# Designing a nanobody against MoaD

A proline lodged in a helix near the N terminus is the landmark of this site on MoaD, a subunit of bacterial molybdopterin synthase. The surface around it mixes nonpolar side chains, basic residues and stretches of loop.

Target sequence: MATVIIPTPLRKFTNNTAKLEVKAENIQQTVDELTLNFPDLKKHLLDEKGQIRSFVNIFVGNDDIRDLQQEQTSVKTDTVISIVPAIAGGYA

Starting nanobody: QVQLQESGGGLVQPGGSLRLSCTASESNVNFWYMGWYRQISGKERELVARIYLDIDRTDYSDSVKGRFTITRDNTKNTVYLQMNSLKRGDTAVYYCNALYVTDEGSENIWGQGTQVTVSS

Here is the predicted structure of the unmutated complex.
């Protein structure tokens, strides 16, 4: 089971749960599992095209998935996945 | 609808200090972040400082690092920008900015701006 850390602003949509365990093997499956179990998360994580919103970043450990394999980035049992706001360089 | 109100702008001499504050109109808001942008006359609005209210992180533009400090109060609906060692190049309109979570998604909001003028 990998661990997903839910950012504080979204915890009202996960029953106030800060850390969730997932069985996913990559980031796409992680997002799919989260939004299946917590449908209200979908509109906060994904845009209308089903892509991760521009103000949301996902990290595997300390690495941004945009610098890895994006949604195909591997997830293993000891993986810590963080959902965070996009860093300030997110040129508005 | 959440609104942002800036205060603390004004006229100051080079080397002086000012403290800007920005207060959100509601106290139960789930902010992703709050921060400050500025618009120097004739230029596009640029990031100055941002505080991420969940992950205990602050970001600064290179032009203000070591001189400006963003902080928040314990209520988490107000942020401050302490501006030290001000230079004439810091003259701008300073805008508060926030991104917050609603039941429908997330909203990016801006204050009306406060003028900071560094002049002798």
């Amino acid at each position: 089971m990998a661990t997903v850390i839910i950012p504080t602003p979204l915890r009202k949509f996960t029953n106030n749960t800060a850390k969730l365990e997932v069985k996913a093997e990559n980031i796409q499956q992680t997002v799919d599992e989260l939004t299946l179990n917590f449908p209200d998360l979908k509109k906060h994580l994904l845009d209308e095209k089903g892509q991760i919103r521009s103000f949301v970043n996902i990290f595997v450990g300390n690495d941004d998935i945009r610098d890895l394999q994006q949604e195909q980035t591997s997830v293993k049992t000891d993986t810590v996945i963080s959902i965070v706001p996009a860093i300030a360089g997110g040129y508005a | 609808q959440v609104q942002l109100q800036e205060s603390g702008g004004g006229l100051v001499q080079p080397g002086g200090s000012l403290r800007l504050s920005c207060t959100a109109s509601e106290s139960n808001v789930n902010f992703w972040y709050m921060g400050w942008y500025r618009q120097i006359s004739g230029k596009e609005r640029e990031l100055v400082a941002r505080i991420y209210l969940d992950i205990d992180r602050t970001d600064y533009s290179d032009s203000v690092k070591g001189r400006f400090t963003i902080t928040r109060d314990n209520t988490k609906n107000t942020v401050y920008l302490q501006m030290n060692s001000l230079k004439r190049g810091d003259t701008a309109v300073y805008y508060c900015n926030a991104l917050y979570v609603t039941d429908e998604g997330s909203e990016n909001i801006w204050g009306q701006g406060t003028q900071v003028t560094v002049s002798s």

Residues are numbered sequentially along each chain, not by an antibody scheme. All structures and binding outcomes here are computed predictions, not measurements. Each variant is made from the running best and compared with it. At first that is the starting nanobody, which the prediction cannot place on the target with confidence.

## 1. N30Y and G105P

Combining N30Y in the binder's CDR1 with G105P in CDR3 gives a predicted loss. One mutation swaps a small amide for an aromatic ring, and the other restricts a flexible stretch of backbone. The binder's position is uncertain before and after, so neither can be singled out. Both are dropped.

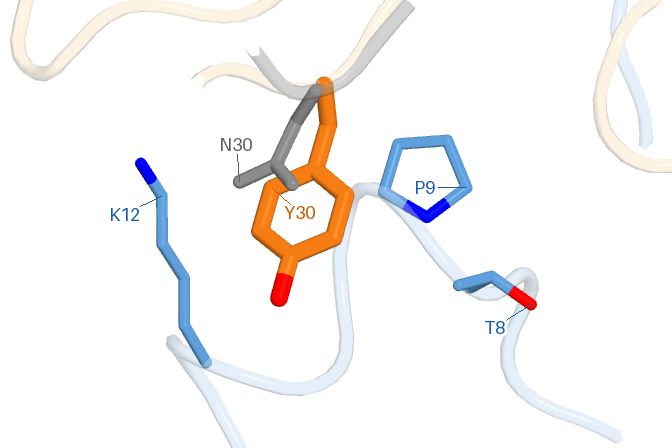
N30Y near target T8, P9 and K12, with the old side chain gray, the new one orange and target residues blue. Each close-up shows one of several predicted models, with close polar atoms joined by dashes; only those that persist from model to model count as bonds in the text.

## 2. Y52R

Y52R, in CDR2, is also a predicted loss. Arginine replaces an aromatic ring with a long, positively charged side chain, but there are no dependable contacts to show why that fares worse. Tyrosine stays.

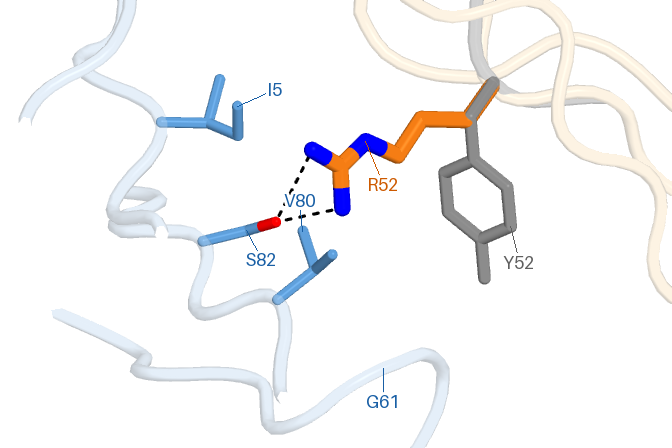
Y52R with target I5, G61, V80 and S82, the old binder overlaid on the new pose.

## 3. Y52F

A predicted loss follows Y52F as well. This CDR2 mutation keeps the ring and removes only the hydroxyl. The hydroxyl may be useful in this background, though the binder's placement is too doubtful to assign it a partner. The variant is set aside.

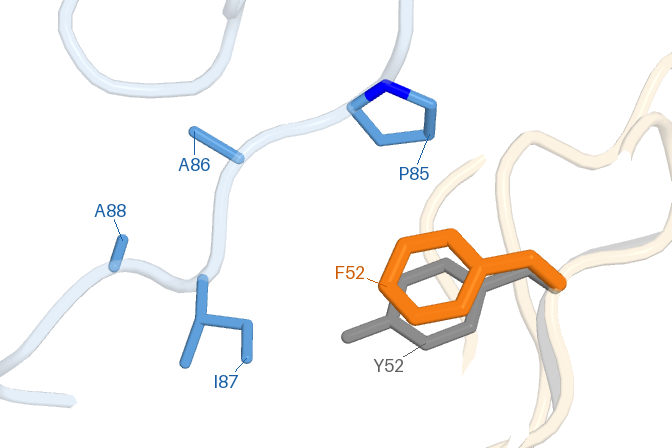
Y52F beside target P85, A86, I87 and A88.

## 4. W32E and R50A

W32E in CDR1 and R50A in CDR2 together produce a predicted loss. The binder gives up a large ring for an acid and a basic side chain for a methyl group. Neither version docks convincingly, so the cause is unresolved, and both original residues remain.

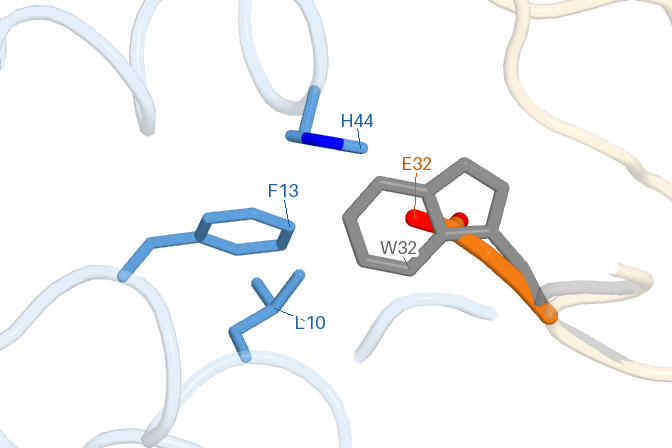
W32E with target L10, F13 and H44, the old binder overlaid on the new pose.

## 5. D103E

With D103E in CDR3, predicted binding is essentially unchanged. Glutamate keeps the negative charge and extends it by a methylene group. The binder still has no reliable orientation, so this says little about the reach the position needs. Aspartate is retained.

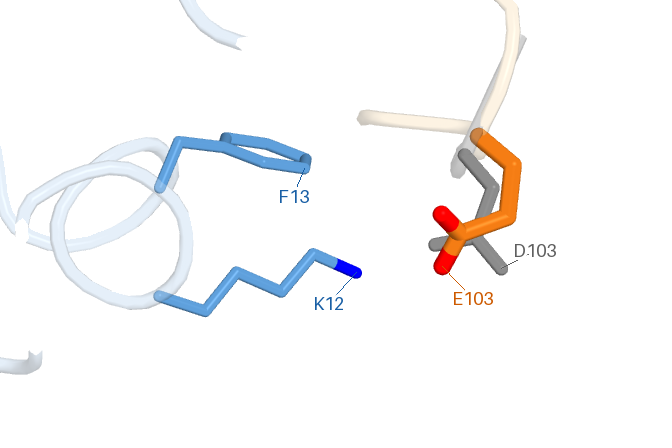
D103E near target K12 and F13.

## 6. W32Y

The CDR1 mutation W32Y comes out as a predicted loss. Tyrosine is still aromatic but offers a smaller ring system than tryptophan. That breadth may matter, although no trustworthy contacts support the idea at this stage. The starting nanobody remains the running best.

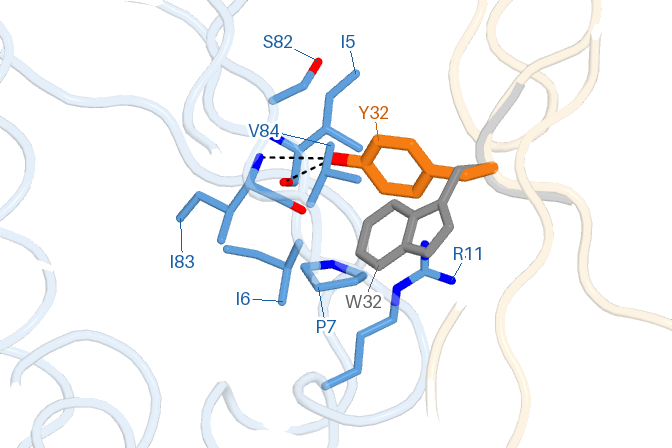
W32Y with target I5, I6, P7, R11, S82, I83 and V84, the old binder overlaid on the new pose.

## 7. E104D and S106P

Pairing E104D with S106P in CDR3 brings a large predicted gain, and the binder now takes up a defined position. Its D104 forms a salt bridge with target K43, while its P106 rests against target H44, R53 and F55.

The shorter acid may hold its charge at a better distance from the lysine. Proline supplies a nonpolar ring and may also steady the loop. The mutations arrive together, so the credit cannot be divided. Both are carried into the new running best.

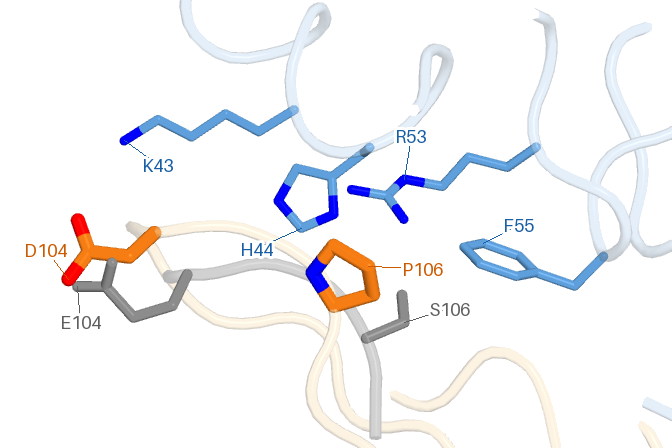
S106P and E104D with target K43, H44, R53 and F55.

## 8. G105Y

G105Y, between those two CDR3 residues, causes a large predicted loss. The glycine only grazes target K43 and H44, yet with tyrosine in its place the binder can no longer be positioned reliably. The loop may need glycine's backbone freedom, or it may lack room for a ring. Either would fit the earlier loss with G105P, though that variant had a second mutation. Glycine stays.

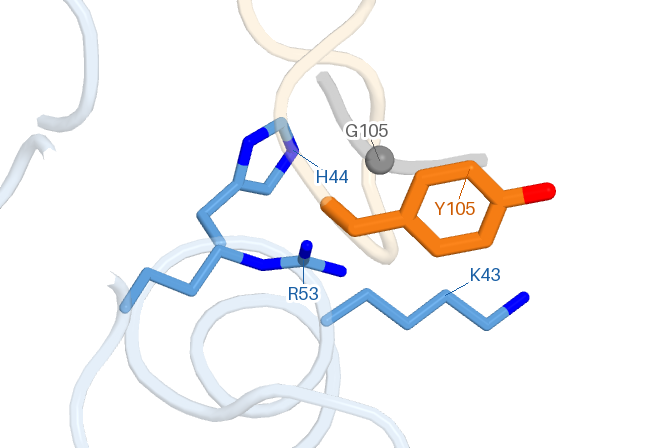
G105Y with target K43, H44 and R53, the variant overlaid on the earlier design's pose.

## 9. D54N

Although chemically modest, D54N in CDR2 is a large predicted loss. The aspartate lies against target P7, T8 and P9, hydrogen bonding to both the side chain and backbone of T8. With asparagine, the docking becomes uncertain.

The amide is similar in size but neutral, and it puts a hydrogen bond donor where an acceptor was. It may be a poor match for the groups around target T8, though the contacts do not establish this. The mutation is discarded.

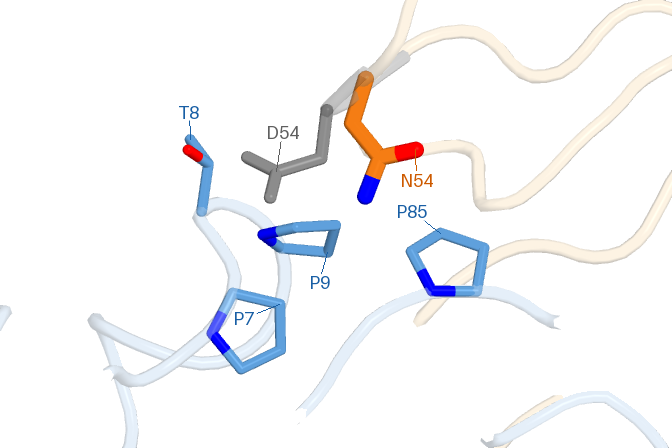
D54N beside target P7, T8, P9 and P85.

## 10. D103P

D103P in CDR3 results in a predicted loss. The aspartate's salt bridge with target K12 disappears, and proline only brushes target F13 and K43.

Elsewhere, binder N30 and the backbone of binder V101 pick up hydrogen bonds to target K12, and binder Y52 gains one to the backbone of target A86. Binder N30 loses its packing against target P9, and Y52 its packing against target I87. The new neutral bonds probably do not make up for the lost charge pair and packing. D103 is kept.

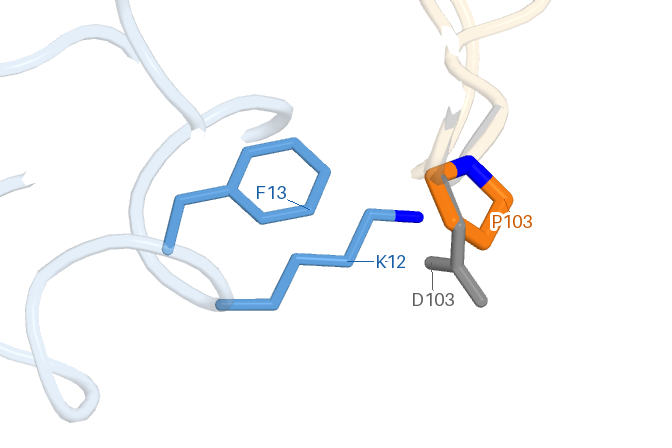
D103P near target K12 and F13.

## 11. V101L

Lengthening a CDR3 side chain with V101L yields a predicted gain. Valine contacts target L10, F13 and H44, whereas leucine keeps F13 and H44 and trades L10 for P9. Its extra reach plausibly suits this largely nonpolar patch.

The binder's CDR1 also engages more closely: N30 hydrogen bonds to the backbone of target P9, and W32 meets the P9 ring and bonds to the backbone of target F55. In CDR2, Y52 and R57 lose contact with target I87, and Y52 loses its bond to the backbone of target A88. The balance is favorable, and L101 joins the running best.

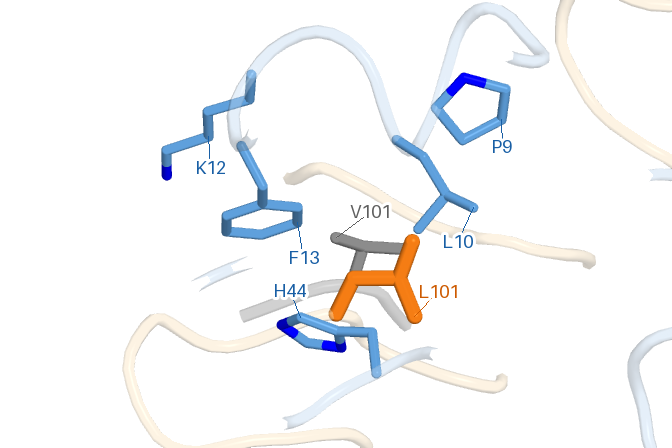
V101L among target P9, L10, K12, F13 and H44.

## 12. V29A and N108K

V29A in CDR1, made alongside N108K in CDR3, leads to a large predicted loss. Binder V29 has no consistent target contact, and alanine merely skims target P9. Binder N108 lightly touches target A92, while lysine hydrogen bonds to the backbone of target Y91.

Meanwhile, binder N30 loses its hydrogen bond and packing with target P9, and binder L101 parts from target F13. Those central contacts appear to be worth more than a bond to the target's tail. Valine may support CDR1 from within, but either mutation could be responsible, and neither is kept.

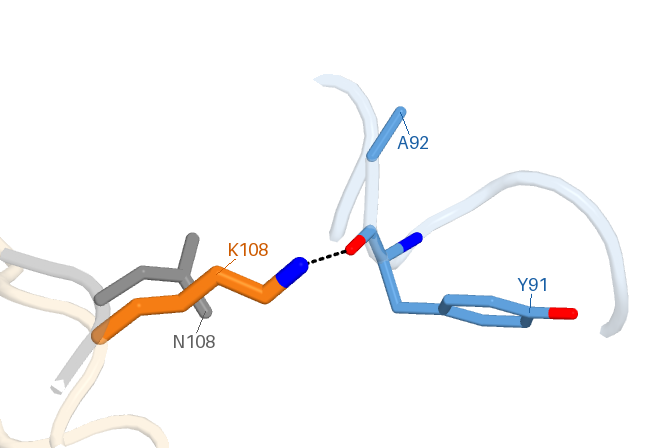
N108K with target Y91 and A92.

## 13. D59F

D59F, in CDR2, delivers a predicted gain. Both side chains sit against target A88, but a phenyl ring is a more natural neighbor for alanine's methyl group than a carboxylate is.

Binder Y52 also recovers its contact with target I87 and its hydrogen bond to the backbone of A88, while binder R57 gives up its bonds to the backbone of target P85 and A86. A better nonpolar fit along this loop may explain the result. F59 is carried forward.

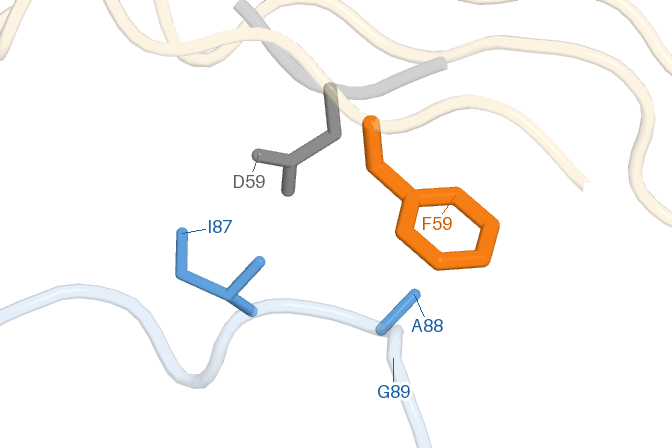
D59F beside target I87, A88 and G89.

## 14. Y52L and D103E

Together, Y52L in CDR2 and D103E in CDR3 give a large predicted loss. Tyrosine covers target P85 and I87 and hydrogen bonds to the backbone of A86 and A88, whereas leucine keeps only P85. Glutamate preserves the backbone hydrogen bond to target K43 but loses the salt bridge with target K12.

Binder Y33 gains contact with target P85, and binder R50 bonds to the backbone of target A86. However, binder W32 and D54 lose their hydrogen bonds to target F55 and the T8 side chain, respectively, and binder I55 leaves target P85. D103E alone was neutral earlier, but in a binder without a settled position, so Y52L cannot take all the blame. Both are dropped.

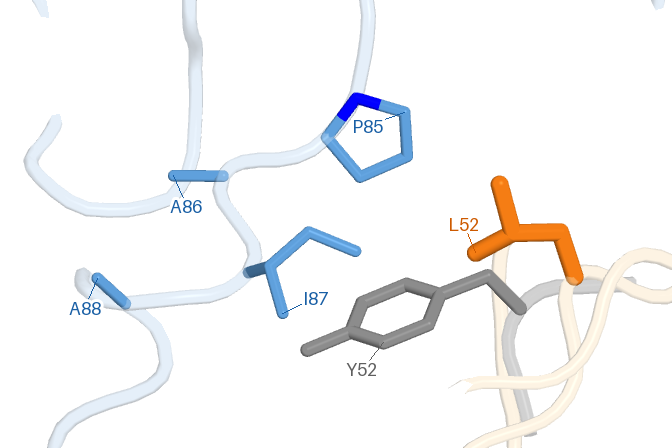
Y52L against target P85, A86, I87 and A88.

## 15. Y52W

Y52W leaves predicted binding about level. In CDR2, tryptophan maintains the packing against target P85 and I87 but lacks tyrosine's hydrogen bonds to the backbone of A86 and A88. Its broader ring may compensate for them, which would fit the earlier loss with phenylalanine, a ring with neither the hydroxyl nor the extra area. The running best keeps tyrosine.

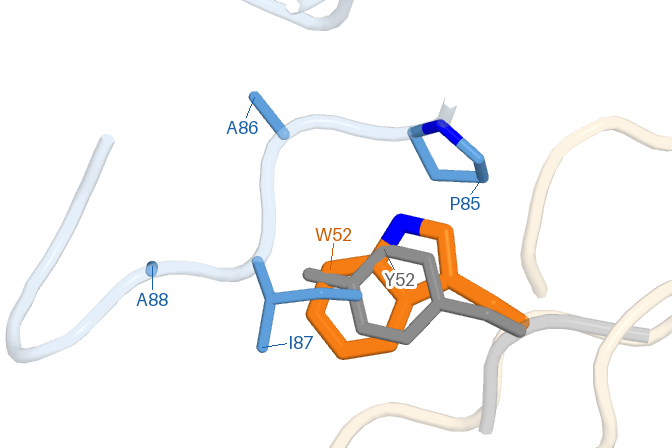
Y52W against target P85, A86, I87 and A88.

## 16. D54G

Removing a CDR2 side chain with D54G makes little predicted difference. Aspartate's hydrogen bonds to target T8 vanish, and glycine makes only glancing contact with target T8 and P9. Those bonds therefore seem dispensable here, and the loss with D54N may reflect a mismatched amide more than a missing acid. The two mutations are tested in different backgrounds, so that reading is tentative. D54 stays.

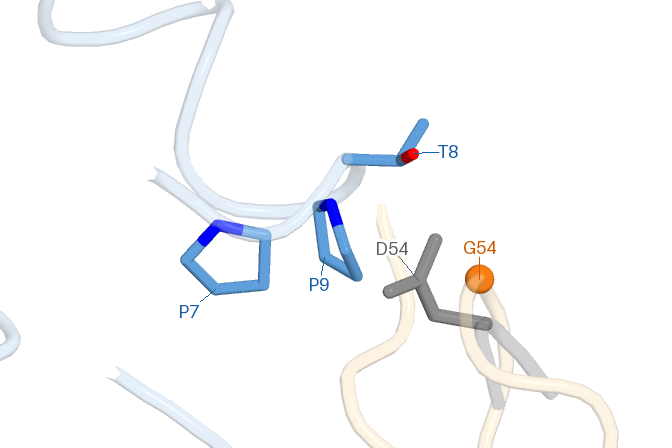
D54G near target P7, T8 and P9.

## What this target wants from a binder

The best design is the one from variant 13, carrying D59F, V101L, E104D and S106P. It has a confidently modelled interface and a large predicted gain over the start.

Final nanobody: QVQLQESGGGLVQPGGSLRLSCTASESNVNFWYMGWYRQISGKERELVARIYLDIDRTFYSDSVKGRFTITRDNTKNTVYLQMNSLKRGDTAVYYCNALYLTDDGPENIWGQGTQVTVSS

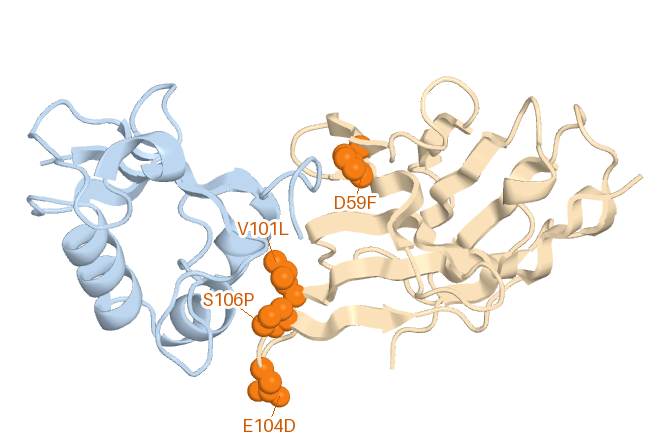
The final complex, with the target pale blue, the binder pale orange and side chains that differ from the start as orange spheres.

The predictions favor broad nonpolar coverage at the center of the site. Binder W32 spans target P7, P9, L10, F55, V84 and P85, with binder N30 holding P9 alongside it. Leucine is preferred to valine at binder position 101, against target P9, F13 and H44. Binder L99 and P106 both meet target F55.

On the basic side, the predictions favor a short acid at binder position 103 to pair with target K12, while the backbone of binder T102 and D103 bonds to target H44 and K43. The binder's D104–G105–P106 segment is worth keeping intact, although the D104 salt bridge is not among the final design's contacts.

Along target P85 to A88, the predictions favor tyrosine or tryptophan at binder position 52 and phenylalanine at 59. Beside target T8, binder position 54 accepts aspartate or glycine.

The predicted losses argue against asparagine at binder position 54, proline at 103, bulk at 105 and smaller side chains at 32 or 52. They also warn against changes that pull the binder away from target P9 and F13, even when a new hydrogen bond appears elsewhere.